# A Nanobody Against a PemK/MazF Family Toxin

The target is a PemK/MazF family toxin from a type II toxin-antitoxin system of Eubacteriales.

Target sequence: MQNELKVNQIKRGQIINVNFGECKGSVQSGVRPAVIIQNNTGNKFSPTTIVVPLTTKTKKKMPTHYKLQMDKYGFLLKDSVVLGEQIITISKNQIIDIVGEVDVIDEREIFRKVAKSIGITLPAV

The binder is a 120-residue nanobody with this starting sequence: QLQLVESGGGLVQPGGSLRLSCEASGFTVSDYIIAWYRQAPGKQRELVAFIRDSGSTYYADSVKGRFTISRDNAKNTVYLQMNSLRPEDTAIYYCAKLDSSEDMNYFMYWGKGTPVTVSS

A model of the two together, with the target as the first chain:
Amino acid sequence: MQNELKVNQIKRGQIINVNFGECKGSVQSGVRPAVIIQNNTGNKFSPTTIVVPLTTKTKKKMPTHYKLQMDKYGFLLKDSVVLGEQIITISKNQIIDIVGEVDVIDEREIFRKVAKSIGITLPAV
Amino acid sequence: QLQLVESGGGLVQPGGSLRLSCEASGFTVSDYIIAWYRQAPGKQRELVAFIRDSGSTYYADSVKGRFTISRDNAKNTVYLQMNSLRPEDTAIYYCAKLDSSEDMNYFMYWGKGTPVTVSS
Repeated sequence: MQNELKVNQIKRGQIINVNFGECKGSVQSGVRPAVIIQNNTGNKFSPTTIVVPLTTKTKKKMPTHYKLQMDKYGFLLKDSVVLGEQIITISKNQIIDIVGEVDVIDEREIFRKVAKSIGITLPAV
Repeated sequence: QLQLVESGGGLVQPGGSLRLSCEASGFTVSDYIIAWYRQAPGKQRELVAFIRDSGSTYYADSVKGRFTISRDNAKNTVYLQMNSLRPEDTAIYYCAKLDSSEDMNYFMYWGKGTPVTVSS
């Protein structure tokens, strides 16, 4: 019963379930939802993509966090926080499924949080 | 031992109905999010519907209005009522337990699947 995901179909702004394996520290382990932030040329042609994970709890509110509400996005299991500072390159083989996607406004705000985490200031939209 | 067993699949004509069952053992279905996924030949596995521990539900746009997910806590079973079936609903349907009790971890546990064929 092998999951065959056609990885060339991924796009920035999609929310995916990712098998992160066993990681330690502040990096989430196991299967986690994440937002694809890599550009779509890379998503089409690279064996890897770049994501930021979602979580349901944070111990400390950070300026790189962005909330997504399940009232807006019914495919979310719970109200979630995008961890814009946890920028992770993954192999497409780690993608379990595509769950949904965020709208353009939330995508832009997530990207702004990611840029902030690496010291780049982008204008708010 | 944690186990999910799907049943109720089969061959059905377009416009017909089927009810899939996902019987759980080793855990209580009302404590977790239980999802139905499907995978057609040559396609990626896709989310169909889920029911949260709270009882609230979600449906993919492709099935909304035609499929209903429900839960019978006494039987520890989750159902997917599939009405107005179309050939594009042909797939193996999988039940999955999503362990939403983990703050930073999701664990997905899959059943073996039950095949559904919609064809005249």

The site comprises target strands carrying V27 to P33, L54, T55 and I96 to V99, together with target loops at T56 to K57 and G74 to K78. All structures and binding outcomes here are predicted, not measured.

Each mutant is built on the working design, the best sequence so far, and compared with it. Residues belong to the binder unless marked as the target's.

## CDR2, CDR3 and the surface around target L77

The first mutation, Y58->L, replaces a CDR2 ring that lies against target G74 and F75. With it in place, the binder is predicted to underperform the working design. No reliable binding geometry emerges. Leucine may cover the exposed backbone at a glycine less well than a flat ring does.

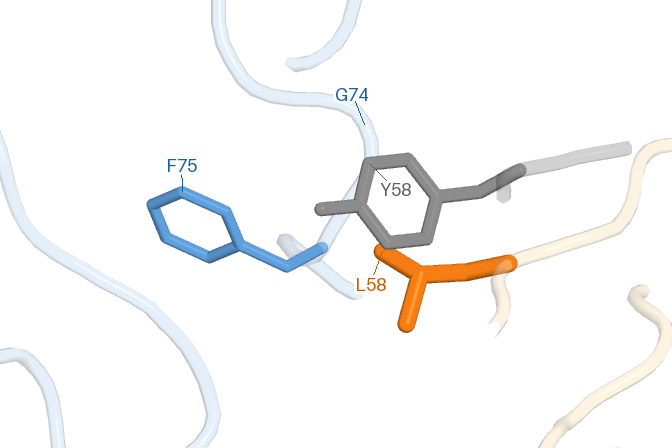
Y58->L beside target G74 and F75, with the old side chain gray, the new one orange and target residues blue. Only one of the repeated predictions is pictured each time, with dashes for its possible hydrogen bonds; only those that persist from model to model count as bonds in the text.

R52->M changes an arginine that hydrogen bonds to the backbone of target L76 and L77. Its predicted effect is to reduce binding. The complex cannot be modelled with confidence, plausibly because methionine has no side-chain donors for backbone carbonyls.

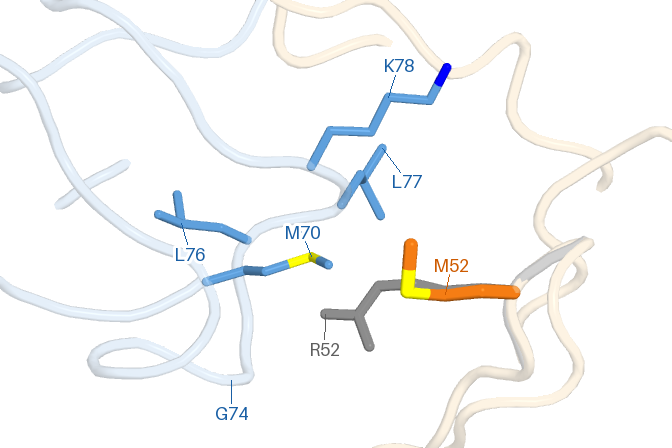
R52->M, overlaid on the earlier pose, near target L76 and L77.

Y58->D/Y106->F alters the ring on target G74 and F75 along with Y106, which touches target V31, P33 and L77 and pairs with the backbone of that valine. Under these mutations, computed affinity goes down. The binder's placement is uncertain. A carboxylate against a nonpolar patch could be costly, but the two effects cannot be separated.

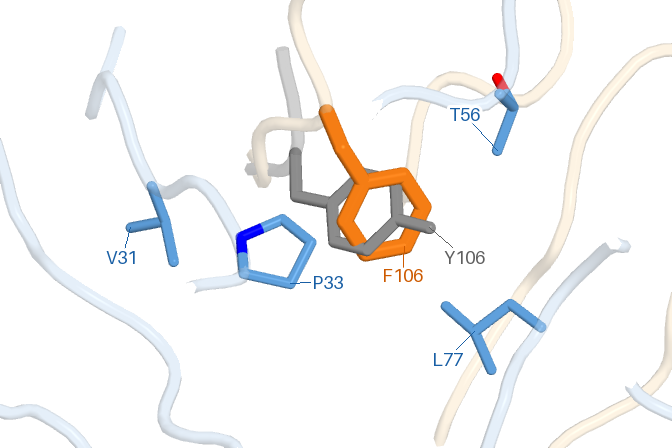
Y106->F among target V31, P33 and L77.

Y106->P changes only the tyrosine paired with target V31. The modelled interface is plausibly less stable. No dependable pose results. Proline lacks both the ring and a backbone NH, so it probably disrupts packing and pairing together.

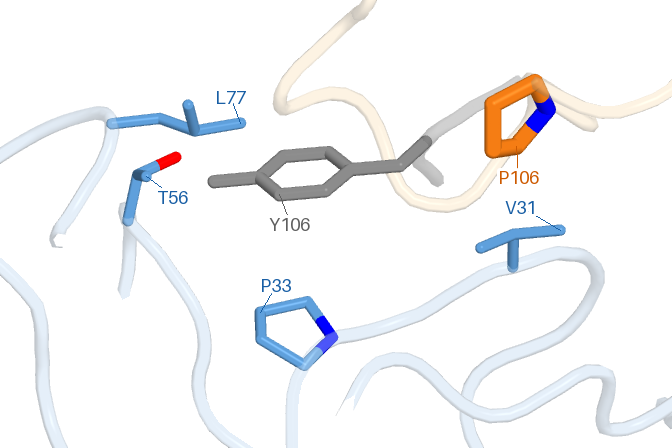
Y106->P, overlaid on the earlier pose, near target V31, P33 and L77.

F50->G removes a ring resting on target F75 and L77. After this mutation, predicted affinity is lower. The binding mode is unresolved, but glycine may leave a gap and loosen the strand leading into CDR2.

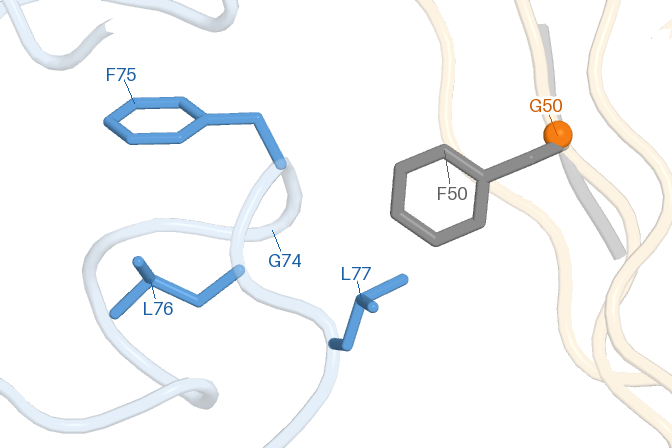
F50->G beside target F75 and L77.

R52->L/L98->T replaces the arginine bonded to the target loop's backbone and a leucine touching target L77. In the prediction, the pair seems unfavorable to binding. With no trustworthy structure, lost hydrogen bonds and reduced nonpolar cover are both possible causes.

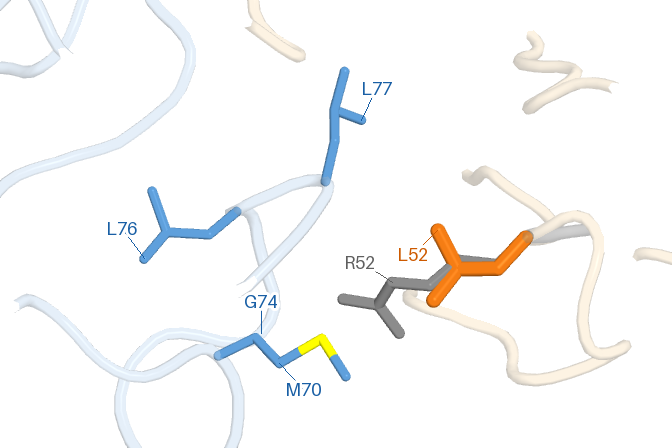
R52->L, overlaid on the earlier pose, near target G74, L76 and L77.

F50->Y/M104->S adds a hydroxyl to the ring on target F75 and L77 and shortens a residue lying against target T55. The modelled binder appears to underperform the working design, which is still the starting sequence. It finds no convincing pose, perhaps because a hydroxyl is buried or the methionine's packing is lost.

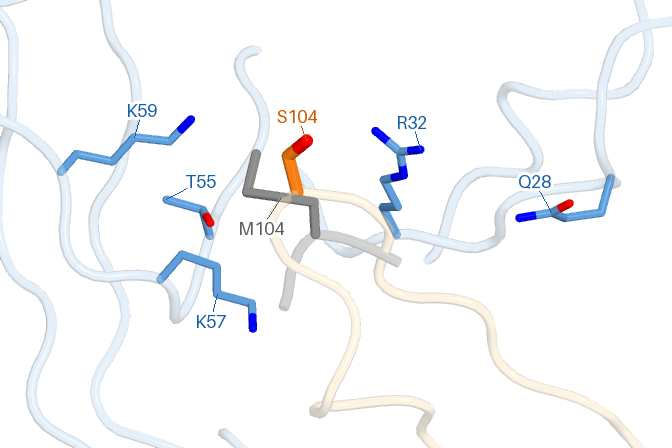
M104->S near target R32, T55 and K57.

## CDR3 along the target strands

D103->N neutralizes an aspartate that touches target K57 and hydrogen bonds through its backbone to target T56. The predicted effect is to improve binding, and the mutation joins the working design.

N103 only grazes target T56. Elsewhere, R52 gains packing against target L77, F107 against target V27 and Y109 against target S26, while M108 loses target I96. The benefit may come from CDR3 resettling, since the local contacts do not explain it.

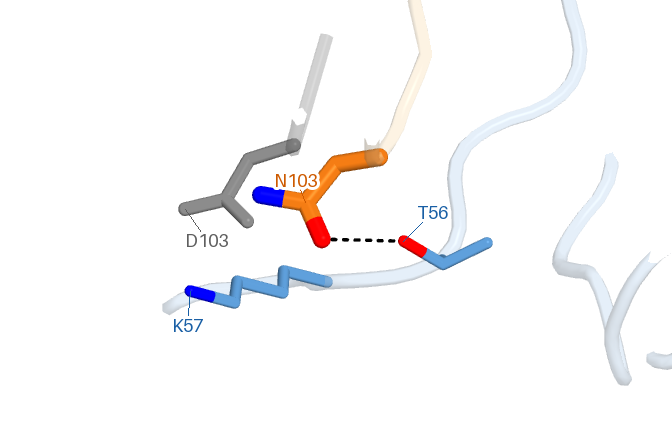
D103->N beside target T56 and K57.

I33->V/F107->R trims a CDR1 residue on target L77 and replaces the ring on target V27. Under these mutations, predicted affinity goes up sharply, and both are carried forward.

Each new side chain keeps its predecessor's partner. M104 reaches target S80, Y106 adds a backbone hydrogen bond with target G30, and W110 bonds to target Q28. Meanwhile L98 eases away from target L77, S100 loses a backbone bond to target K78, and Y109 leaves target S26. CDR3 seems to sit more closely along the strand, though neither mutation can be credited alone.

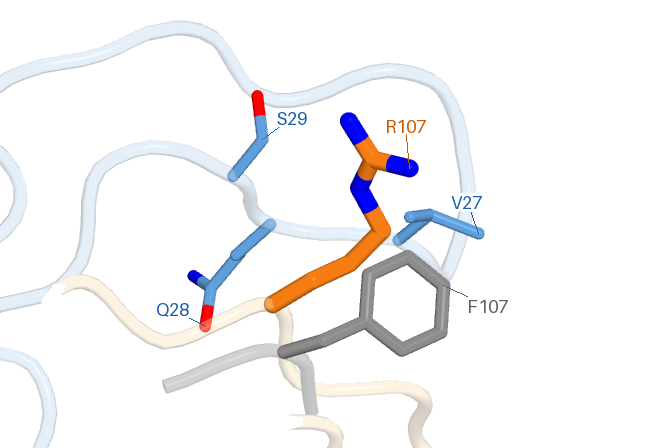
F107->R beside target V27, Q28 and S29.

N103->Q/Y109->F lengthens an amide that now hydrogen bonds to target T55 and removes the hydroxyl from a ring now on target V27. The modelled interface is plausibly far less stable. No reliable pose shows whether the amide's reach or the missing hydroxyl matters more.

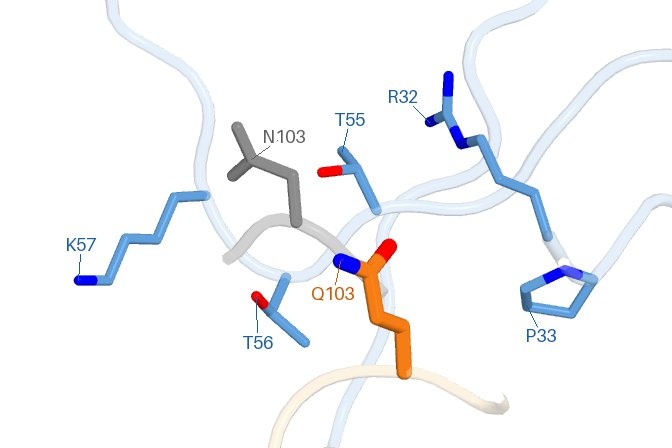
N103->Q, overlaid on the earlier pose, near target T55, T56 and K57.

L98->S/M108->A shrinks a leucine that brushes target L77 and a methionine that lies on target V31 and pairs with the backbone of target Q28. Afterward, computed affinity is much lower. The complex is poorly defined, and the loss of hydrophobic bulk may leave CDR3 unsupported.

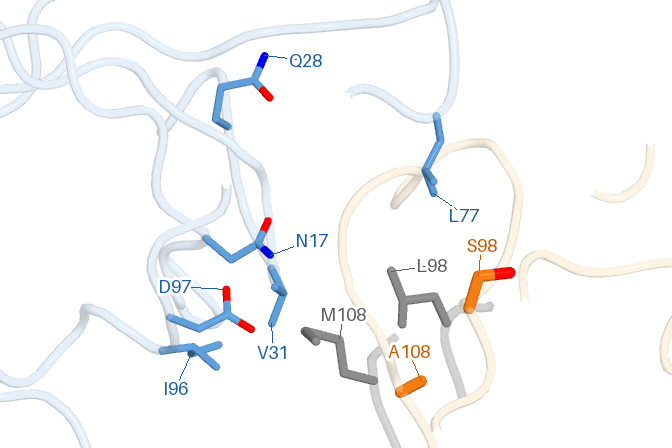
L98->S/M108->A near target Q28, V31 and L77.

Y58->H/N103->D changes the ring on target G74 and F75 and the amide bonded to target T55. The combination is predicted to be strongly unfavorable to binding. Its geometry is uncertain, and the smaller, more polar ring and the restored charge could each contribute.

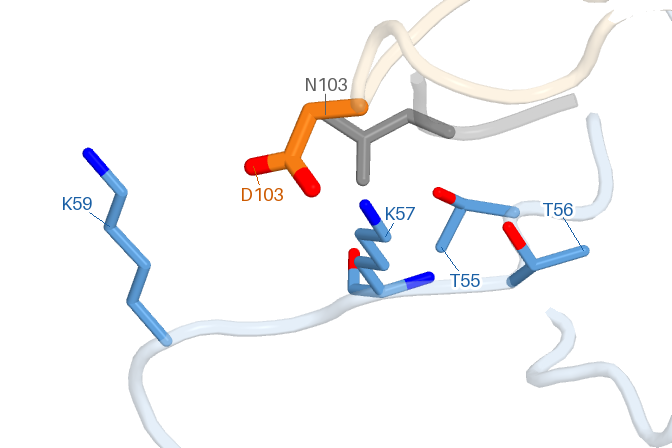
N103->D near target T55, T56, K57 and K59.

S100->Y/M108->L enlarges a serine that skims target K78 and puts a branched residue in place of the methionine on target V31. With both in place, the binder is predicted to fall far short of the working design.

Yet Y100 meets target L77 and K78, L108 keeps the methionine's contacts and adds target I96, and L98 regains target L77. These contacts do not explain the loss, and they show that extra packing need not mean a better design.

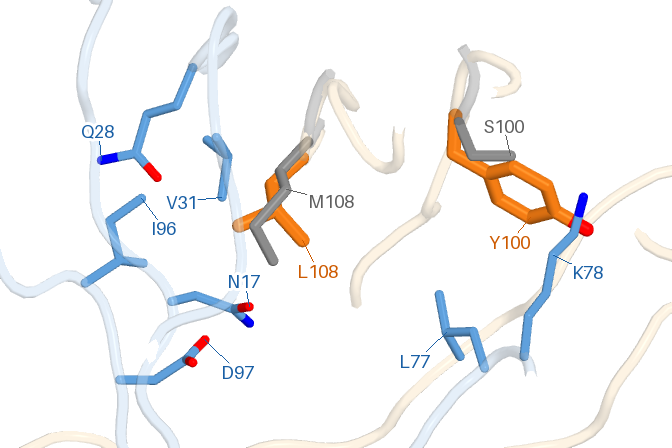
S100->Y/M108->L among target V31, L77, K78 and I96.

N103->L/Y109->P removes the amide bonded to target T55 and the ring on target V27. The predicted effect is to reduce binding greatly. No credible pose emerges. Leucine's side chain cannot hydrogen bond, and proline may distort the backbone next to M108.

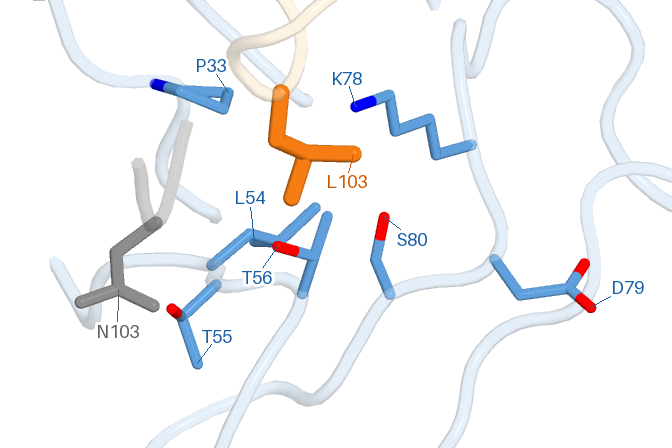
N103->L, overlaid on the earlier pose, near target L54, T55 and T56.

N103->D alone restores the starting charge at the position bonded to target T55. Under this mutation, computed affinity goes down. Aspartate keeps that bond and also touches target K57, so the contacts offer no clear cause, but asparagine is now preferred in two backgrounds. The larger loss with Y58->H/N103->D suggests that histidine carries a cost of its own.

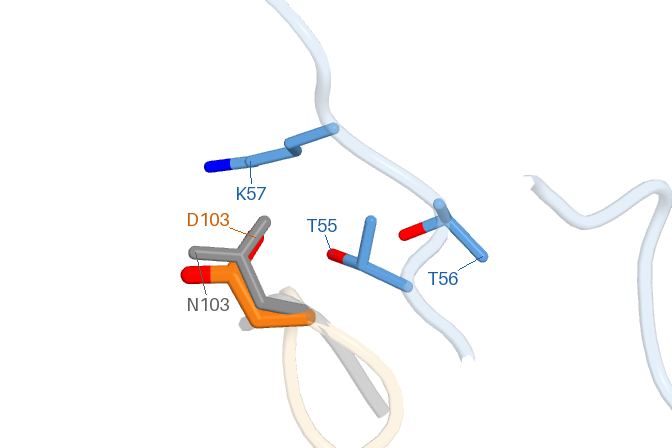
N103->D beside target T55, T56 and K57.

## The side chains flanking target F75 and L77

F50->L/L98->I replaces the ring on target F75 and L77 and reshapes the leucine at the fringe of target L77. The modelled interface is plausibly more stable, and both mutations enter the working design.

Binder I98 packs against target L77, while L50 only brushes the target loop. L47 gains target F75 and R52 bonds to the backbone of target G74, although Q44 loses bonds to the backbone of target I95 and I96. A smaller hydrophobe at 50 and a β-branched one at 98 may together let the target loop nestle in better.

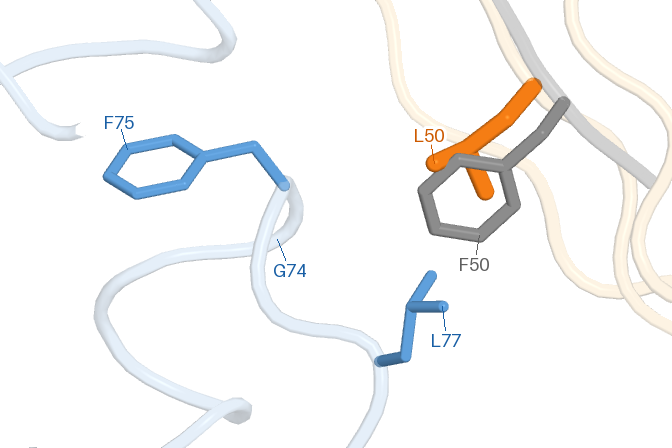
F50->L beside target G74, F75 and L77.

R52->Q/Y106->L alters the arginine that touches target M70 and bonds to target G74 and L76, plus the ring among target V31, P33 and L77. After these mutations, predicted affinity is much lower. The binder has no well-defined placement. Glutamine may fall short of the loop's backbone, and leucine may fill the ring's space poorly.

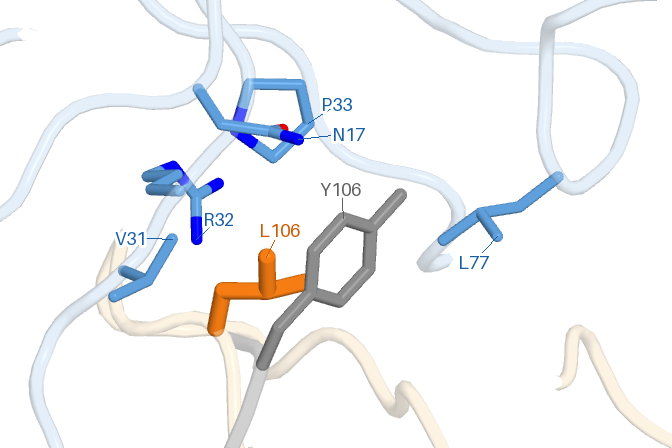
Y106->L among target V31, P33 and L77.

## What the target wants from a binder

The best design overall carries I33->V/F50->L/L98->I/D103->N/F107->R. Its interface is confidently modelled, and its predicted binding is far better than that of the start.

Final sequence: QLQLVESGGGLVQPGGSLRLSCEASGFTVSDYVIAWYRQAPGKQRELVALIRDSGSTYYADSVKGRFTISRDNAKNTVYLQMNSLRPEDTAIYYCAKIDSSENMNYRMYWGKGTPVTVSS

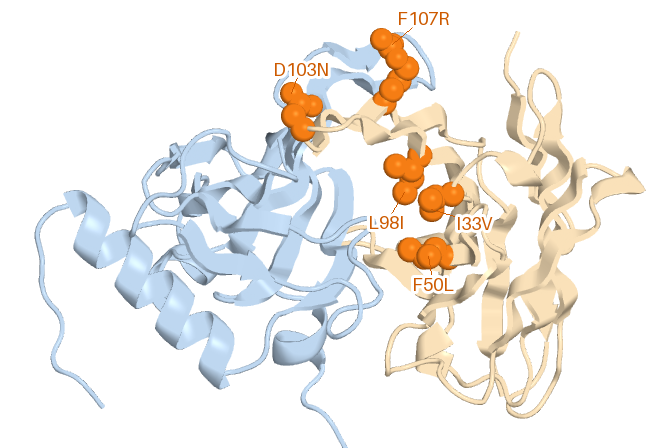
The final complex, with the target pale blue, the binder pale orange and side chains that differ from the start as orange spheres.

The predictions favor a binder whose backbone, at Y106, M108 and W110, pairs with the target stretch from S26 to V31. Nonpolar packing surrounds this pairing: an aromatic ring at 106 bridges target V31, P33 and L77, methionines at 104 and 108 cover the strands, and R107 and Y109 rest on target V27. Framework residues Y37, Q44, R45 and L47 extend the interface along target I95 to V99, though no mutant tests them.

At the target loop from G74 to L77, the predictions favor tyrosine at 58, arginine at 52 to bond with the backbone, and moderate aliphatic side chains at 33, 50 and 98. The evidence for V33 with R107, and for L50 with I98, comes only from pairs. At 103, neutral asparagine is preferred to aspartate.

The predictions disfavor glycine at 50, methionine at 52, leucine at 58 and proline at 106. Paired mutations also caution against shrinking 98 and 108 together, combining a bulky 100 with leucine at 108, and replacing N103 and Y109 together.